The binder covers one face of a β-sheet on bacterial small ribosomal subunit protein bS6, together with a neighbouring loop and the edge of a helix. This surface mixes aromatic and other hydrophobic side chains with charged ones.

Target sequence: MAKVTANYEVVYIVDPAQGEESIAAMVAKFKALAEQHGSAVEVEEWGARKLAYPINYKNDGYYVLMTFTSGPEFPKELDRVLGITEGVMRSMIVCKGE

Starting nanobody: EVQLLESGGGEVQPGGSLRLSCAASGFTFSNYIMSWYRQAPGKQREWVSTIDHRGNTEYAESVKGRFTISRDNAKNTLYLQMSSLRAEDTAVYYCAKLDYVREPGELHIPYYWGQGTLVTVKP

Structure prediction before any mutation:
Amino acid sequence: MAKVTANYEVVYIVDPAQGEESIAAMVAKFKALAEQHGSAVEVEEWGARKLAYPINYKNDGYYVLMTFTSGPEFPKELDRVLGITEGVMRSMIVCKGE
Amino acid sequence: EVQLLESGGGEVQPGGSLRLSCAASGFTFSNYIMSWYRQAPGKQREWVSTIDHRGNTEYAESVKGRFTISRDNAKNTLYLQMSSLRAEDTAVYYCAKLDYVREPGELHIPYYWGQGTLVTVKP
Repeated sequence: MAKVTANYEVVYIVDPAQGEESIAAMVAKFKALAEQHGSAVEVEEWGARKLAYPINYKNDGYYVLMTFTSGPEFPKELDRVLGITEGVMRSMIVCKGE
Repeated sequence: EVQLLESGGGEVQPGGSLRLSCAASGFTFSNYIMSWYRQAPGKQREWVSTIDHRGNTEYAESVKGRFTISRDNAKNTLYLQMSSLRAEDTAVYYCAKLDYVREPGELHIPYYWGQGTLVTVKP
């Protein structure tokens, strides 16, 4: 068994035009997904903020930080799902300790 | 430690081309959003282009259609292909690793910066 658990952080940015209800549902969805595949899940909603760079001509994004512990396969699946979720403008997953 | 080493700058005539490179080490390059910035003498550092880990790109309006950002994750290298260069493109160009600061009530997206490489477009 070559898999080990590690601590991960994901920052994802949601288009504020999704609306409050849709954003909340999306945050709950990703939290539940992390709870199914890992542990120690925490979510911090940083809220609407100026983007570091424009994305599709938009200058604002709704930032969410989620931290969790999992094996290495879940971050790959989480990245895939984030990449195909309508309304997610960008995401970045890092292993804590980098 | 995070290290970013830019290269490929030089002097070029208007309308010319240059390819900048940024060699990265000290982090898992393929996971990070990477950017190019530039700073002309006496001006503030200005965003040029960004590429994320999936290859999605964004460009400042002033460079759209003339510059192409790319990355080679196997070589831990970020590139900026510049064409149709103009005098206003003269600047020190910096490779930047996008990061963030996790603090309550505050979001900073600090960049780790390289030393820069000078691009001079002759009048």

All structures and outcomes here are computed rather than measured, so real binding may differ. Numbering runs sequentially along each chain, not by an antibody scheme. Each trial makes swaps in the parent sequence, the best binder so far, and they carry forward only where stated.

Problem 1. A colleague expects the N31E/L107Y variant to bind more poorly than the starting nanobody. Does the prediction agree?

Solution. No, it is predicted to bind more strongly, and both swaps are kept. In CDR1, Asn31 only grazes the target, whereas Glu31 hydrogen-bonds to the backbone of target Cys95. In CDR3, Leu107 rests against target Trp46, Arg49 and Tyr63, while Tyr107 retains only Arg49. The new hydrogen bond may contribute, but neither swap is tested alone.

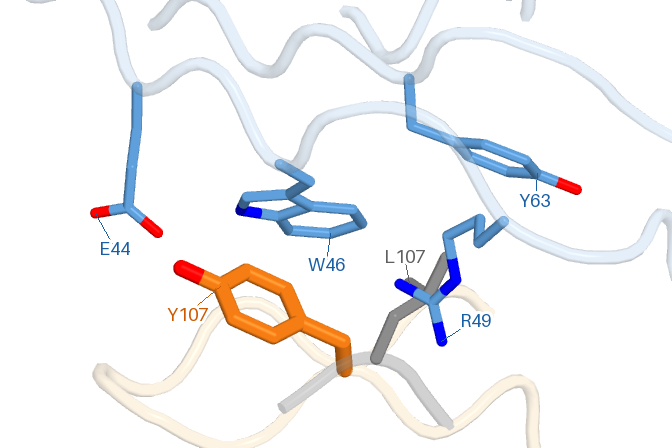
L107Y near target Trp46, Arg49 and Tyr63, with the old side chain gray, the new one orange and target residues blue. Here and below, any dashes link polar atoms that lie close in one sampled model; the text counts only contacts that most of the models share.

Problem 2. Do R54H, E58I and Y100I together bring a predicted gain in affinity?

Solution. No, predicted affinity falls sharply, and the binder cannot be placed reliably. In the parent sequence, Arg54 and Glu58 form salt bridges with target Asp79 and Arg90 respectively, and Tyr100 lies against target Val11, Trp46, Tyr63 and Met92. Losing both charges and an aromatic ring probably removes too much support.

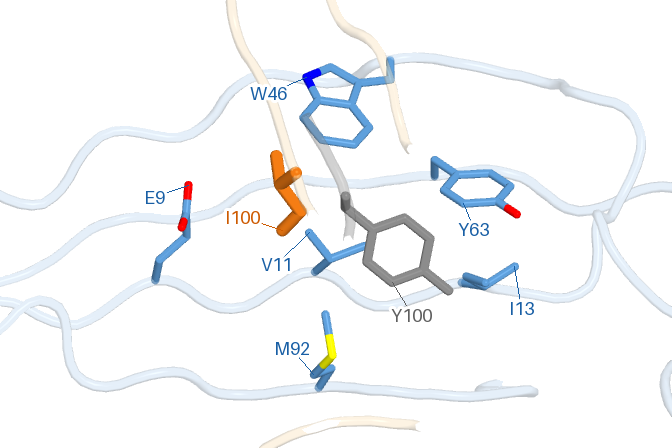
Y100I among target Val11, Trp46, Tyr63 and Met92.

Problem 3. Where is the E103D/P104F/I109V variant predicted to land relative to the parent sequence?

Solution. Above it, so all three swaps carry forward. Binder positions 103 and 104 make no lasting contact before or after, and shortening Ile109 loses its contact with target Ala52, which binder His108 now meets. CDR3 may settle differently, but the contacts do not clearly explain the gain.

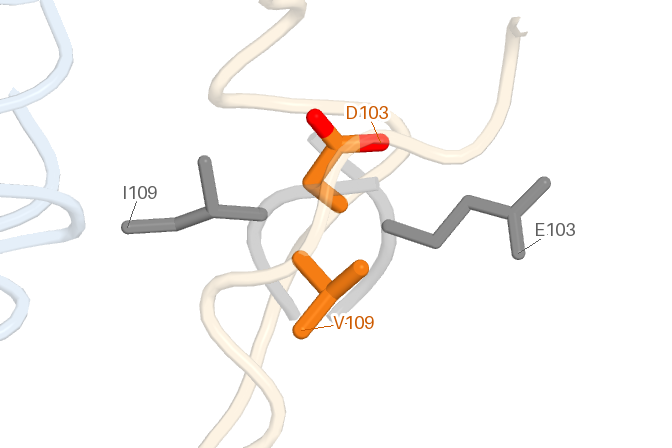
I109V and E103D, with the old binder laid onto the new pose and no target residue close enough to draw.

Problem 4. Does combining E31S, V101D and H108G hurt or help predicted binding?

Solution. It hurts. Binder Glu31 touches target Val94 and bonds to the Cys95 backbone, while binder Val101 and His108 meet target Glu9 and Ala52 respectively. All three replacements merely brush the target, and the loss may reflect these looser contacts.

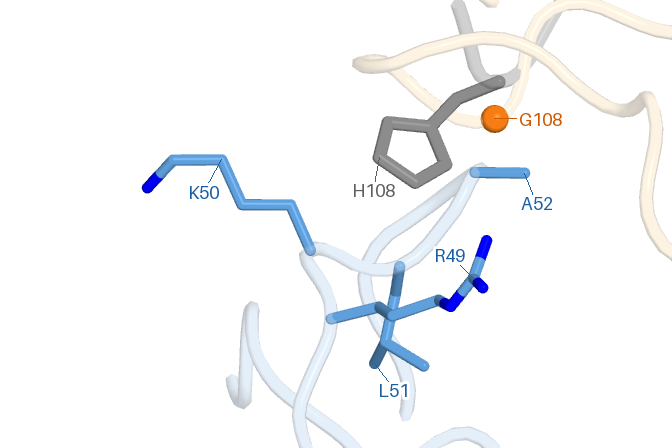
H108G beside target Arg49, Lys50, Leu51 and Ala52.

Problem 5. Do E31N, F104P and V109I strengthen or weaken the modelled complex?

Solution. They weaken it. Each restores a starting residue: Asn31 loses the bond to target Cys95, Pro104 gains contact with target Trp46, and position 109 still has no steady partner. The lost bond or a changed loop shape could be responsible.

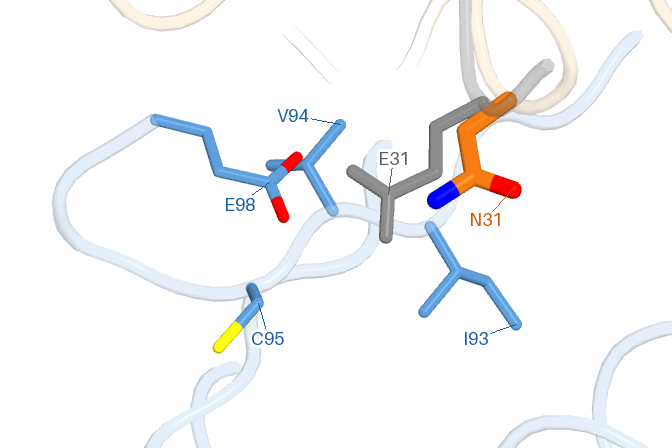
E31N near target Ile93, Val94, Cys95 and Glu98.

Problem 6. Is it true, as a colleague thinks, that E31S with V101D is predicted to bind more poorly than the parent sequence?

Solution. Yes, predicted binding is poorer. Ser31 gives up target Val94 and Cys95, and Asp101 loses contact with target Glu9. Binder Arg102 gains salt bridges to target Glu9 and Glu44, apparently without making up the difference. The pair therefore loses here even without trial 4's H108G.

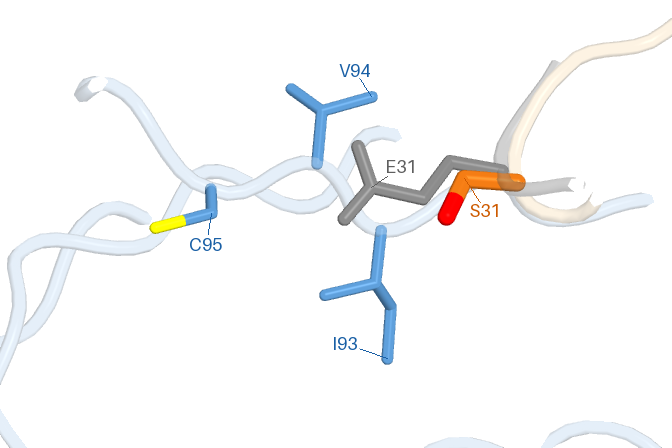
E31S alongside target Ile93, Val94 and Cys95.

Problem 7. Is R54P/L98Y/V101A expected to be an affinity-raising combination?

Solution. No, it greatly reduces predicted affinity. Pro54 forfeits arginine's bonds to target Asp79 and Ser91, and Ala101 scarcely reaches target Glu9. Tyr98 meets target Ala52 and Tyr53 more fully than leucine does, but that probably cannot replace the lost polar network.

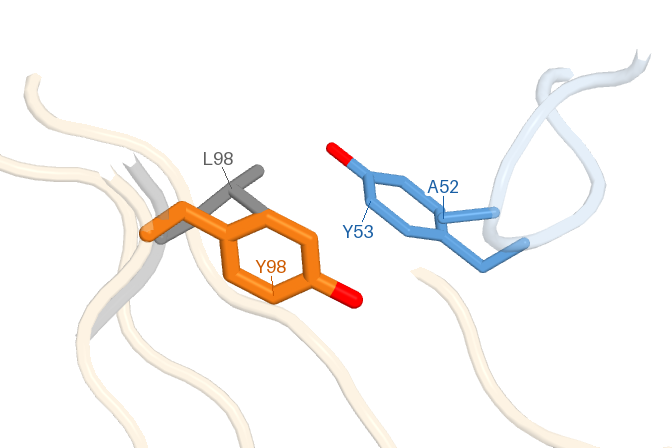
L98Y next to target Ala52 and Tyr53.

Problem 8. Where does the prediction put E58R with H108Y, relative to the parent sequence?

Solution. Far below it, with no dependable binding arrangement. Binder Glu58 lies along target Tyr53 and Ile55, bonds to the target's Asn56 backbone and pairs with its Arg90. An arginine here would plausibly repel Arg90, although replacing binder His108, beside target Ala52, may also matter.

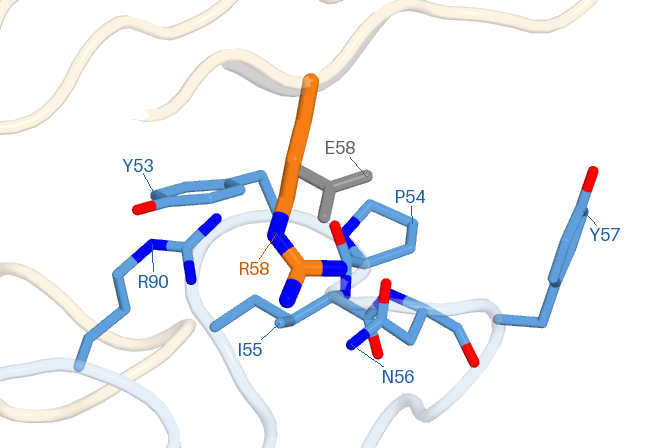
E58R laid onto the earlier design's pose, near target Tyr53, Ile55, Asn56 and Arg90.

Problem 9. Would E31N, D52E and F104R together hurt or help computed binding?

Solution. They hurt badly, leaving the binder's placement uncertain. Binder Asp52 forms a salt bridge with target Arg90, and glutamate keeps the charge but may be too long. The trial also removes Glu31, the partner of target Cys95, and charges the noncontacting position 104, so the cause is unresolved.

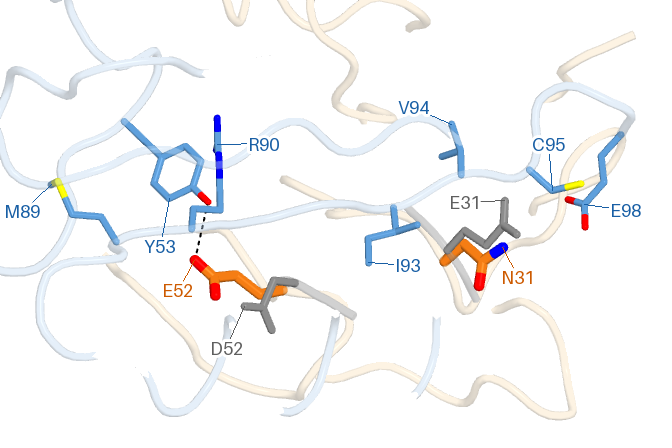
E31N and D52E with target Tyr53, Arg90, Val94 and Cys95.

Problem 10. Is the predicted complex stronger or weaker with Y32V and V101F?

Solution. Much weaker, and its geometry is unreliable. Binder Tyr32 covers target Met92 and Val94, which valine may be too short to do. Phenylalanine could also crowd the spot where binder Val101 meets target Glu9.

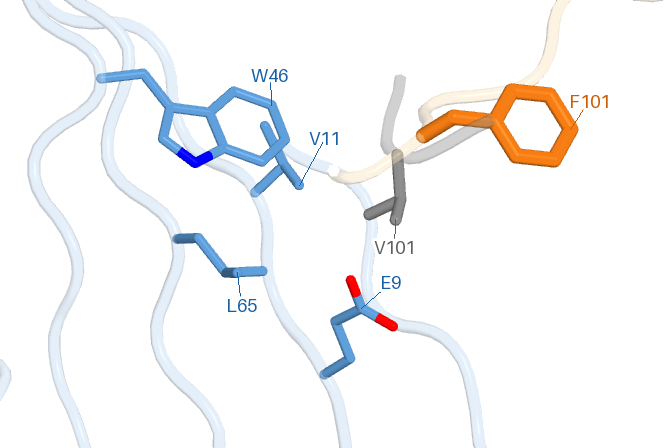
V101F near target Glu9, Val11, Trp46 and Leu65.

Problem 11. A colleague suspects that E31N/R54H/V101R lowers predicted binding. Does it?

Solution. Yes, by a wide margin, and no trustworthy pose emerges. The replaced residues contact target Cys95, Asp79 and Glu9 respectively. Histidine is shorter than arginine and mostly neutral, so it probably cannot maintain the salt bridge to Asp79. Trials 2 and 7 also remove binder Arg54 and fall steeply.

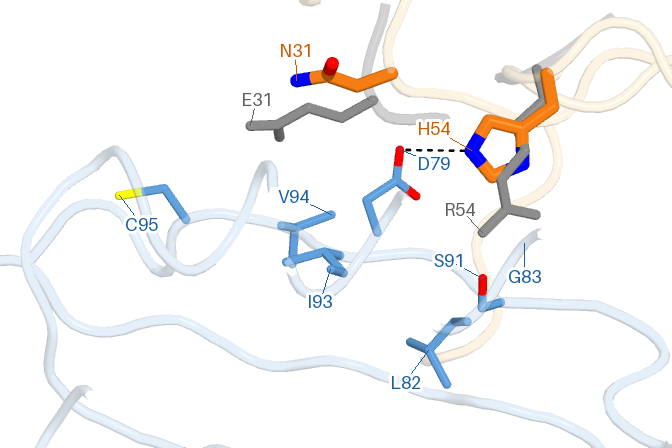
R54H and E31N with target Asp79, Ser91, Val94 and Cys95.

Problem 12. Do E58D, L98Y and Y100L raise modelled affinity?

Solution. No, they reduce it. Asp58 keeps the salt bridge to target Arg90 but loses the target's Tyr53, Ile55 and Asn56. Leu100 holds target Val11 and Met92 while releasing Ile13 and Tyr63. Although Tyr98 settles against target Ala52, the shorter reach of the other two seems costly.

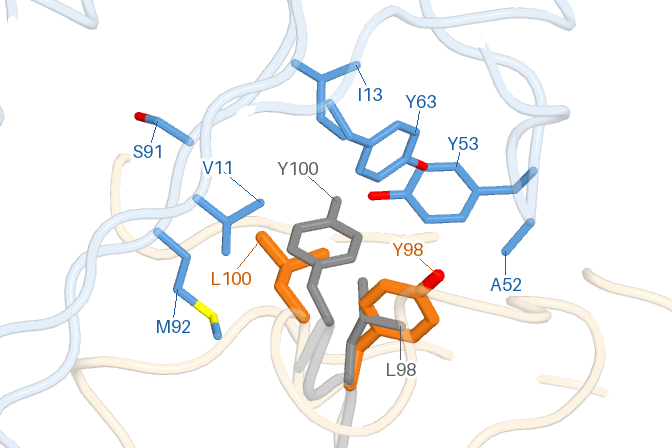
Y100L and L98Y among target Val11, Ile13, Ala52, Tyr63 and Met92.

Problem 13. Where does E31H/V101G/H108G stand against the parent sequence in predicted binding?

Solution. Far below it. His31 lacks the bond to target Cys95, and the glycines only skim target Glu9 and Ala52, the former partners at those positions. Two added glycines may also make CDR3 too flexible.

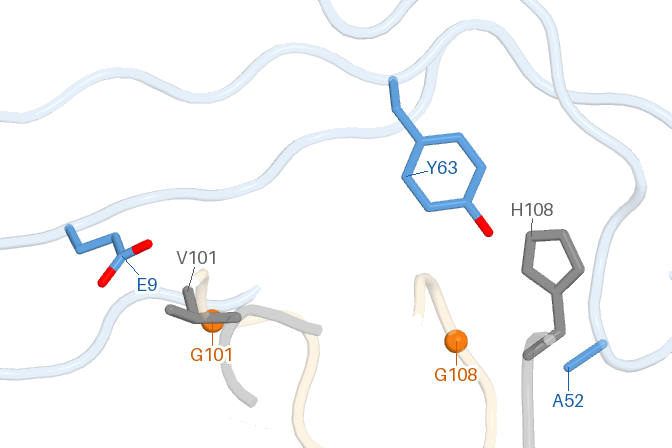
H108G and V101G near target Glu9, Ala52 and Tyr63, with the old binder laid onto the new pose.

Problem 14. Are T50R, D99I and G105R expected to hurt or help binding?

Solution. They are expected to hurt severely, and the complex is not modelled with confidence. D99I removes a like charge near target Glu9, and binder Gly105 has no lasting contact to lose. However, binder Thr50 sits against target Tyr53, where a long, charged arginine may not fit.

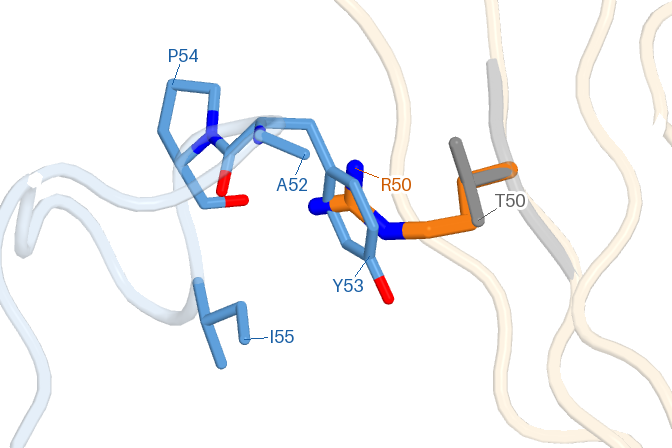
T50R laid onto the earlier design's pose, beside target Ala52, Tyr53, Pro54 and Ile55.

Problem 15. Does E31V/T50L/N56Y strengthen or weaken the computed complex?

Solution. It weakens it greatly, leaving the new contacts unknown. Val31 cannot form a side-chain hydrogen bond to target Cys95. Leu50 adds bulk by target Tyr53, as does tyrosine where binder Asn56 grazes target Arg90, so crowding is possible.

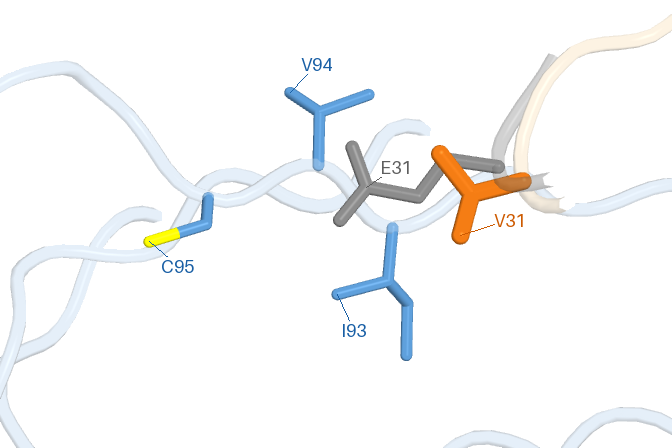
E31V beside target Ile93, Val94 and Cys95.

Problem 16. A colleague thinks T50V with H53Y binds more poorly than the parent sequence. Is that the prediction?

Solution. Yes, far more poorly, with no convincing placement. Valine resembles binder Thr50 in size but lacks its hydroxyl beside target Tyr53. Binder His53 hydrogen-bonds to target Asp79, and the larger tyrosine may spoil that geometry.

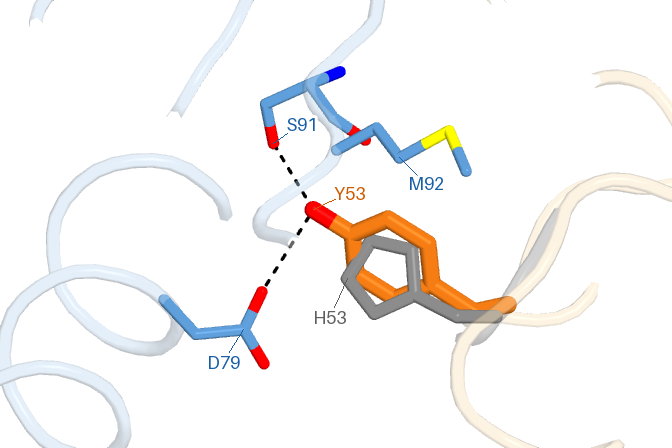
H53Y near target Asp79, Ser91 and Met92.

Problem 17. Is H53N with E58S a predicted gain in affinity?

Solution. No, it is a large predicted loss, and the pose is uncertain. Both replacements are polar, but Asn53 may miss histidine's bond to target Asp79, and Ser58 lacks the charge and length with which glutamate spans target Arg90 and the neighbouring loop.

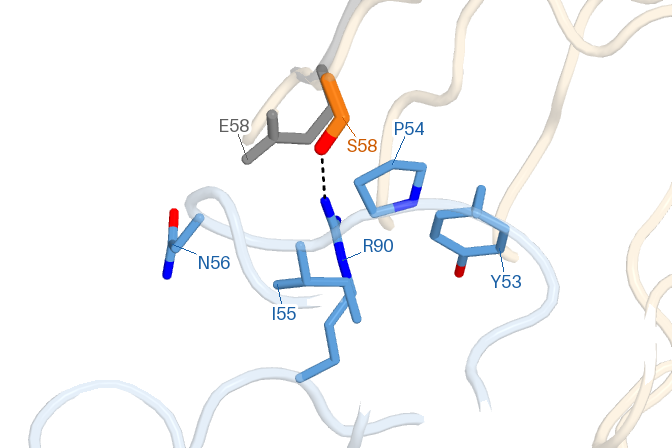
E58S with target Tyr53, Ile55, Asn56 and Arg90.

Problem 18. Where is E31S/V101D/P110R predicted to land relative to the parent sequence?

Solution. Far above it, and all three swaps are kept. Ser31 and Asp101 again give up target Cys95 and Glu9, while binder Arg102 gains a salt bridge to target Glu44 and joins binder Tyr100 against target Trp46. Trial 6 differs only in lacking P110R, so that swap accounts for the turnaround in this background. Neither Pro110 nor Arg110 steadily touches the target, so the effect may come through the shape or charge of CDR3.

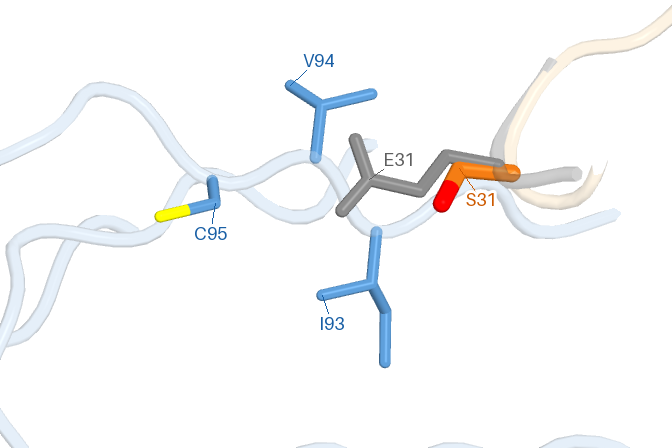
E31S near target Ile93, Val94 and Cys95.

The best design comes from trial 18 and is predicted, with a confident interface, to bind far better than the start. Its net swaps are N31S, V101D, E103D, P104F, L107Y, I109V and P110R.

Final sequence: EVQLLESGGGEVQPGGSLRLSCAASGFTFSSYIMSWYRQAPGKQREWVSTIDHRGNTEYAESVKGRFTISRDNAKNTLYLQMSSLRAEDTAVYYCAKLDYDRDFGEYHVRYYWGQGTLVTVKP

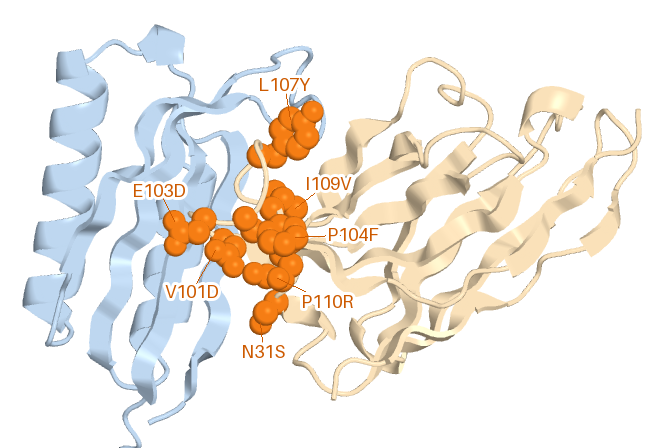
The whole final complex, with the target pale blue, the binder pale orange and side chains that differ from the start as orange spheres.

The predictions favor a CDR2 matched to the target in both charge and length: Asp52 and Glu58 for target Arg90, His53 and Arg54 for target Asp79, and a small Thr50 beside framework Trp47 at target Tyr53. They also favor aromatic cover for the sheet, with binder Tyr32 on target Met92 and Val94, and binder Tyr100 on target Val11, Ile13, Trp46, Tyr63 and Met92. These preferences are inferred from contacts and grouped swaps.

In CDR3, the favored design pairs Arg102 with target Glu44, sets Tyr107 and His108 along the target's Arg49 to Ala52 stretch, and has arginine at 110. With that arginine present, Ser31 and Asp101 are accommodated. The predictions argue against removing or reversing the CDR2 charges, enlarging binder position 50, shrinking Tyr32 or Tyr100, or adding glycines to CDR3.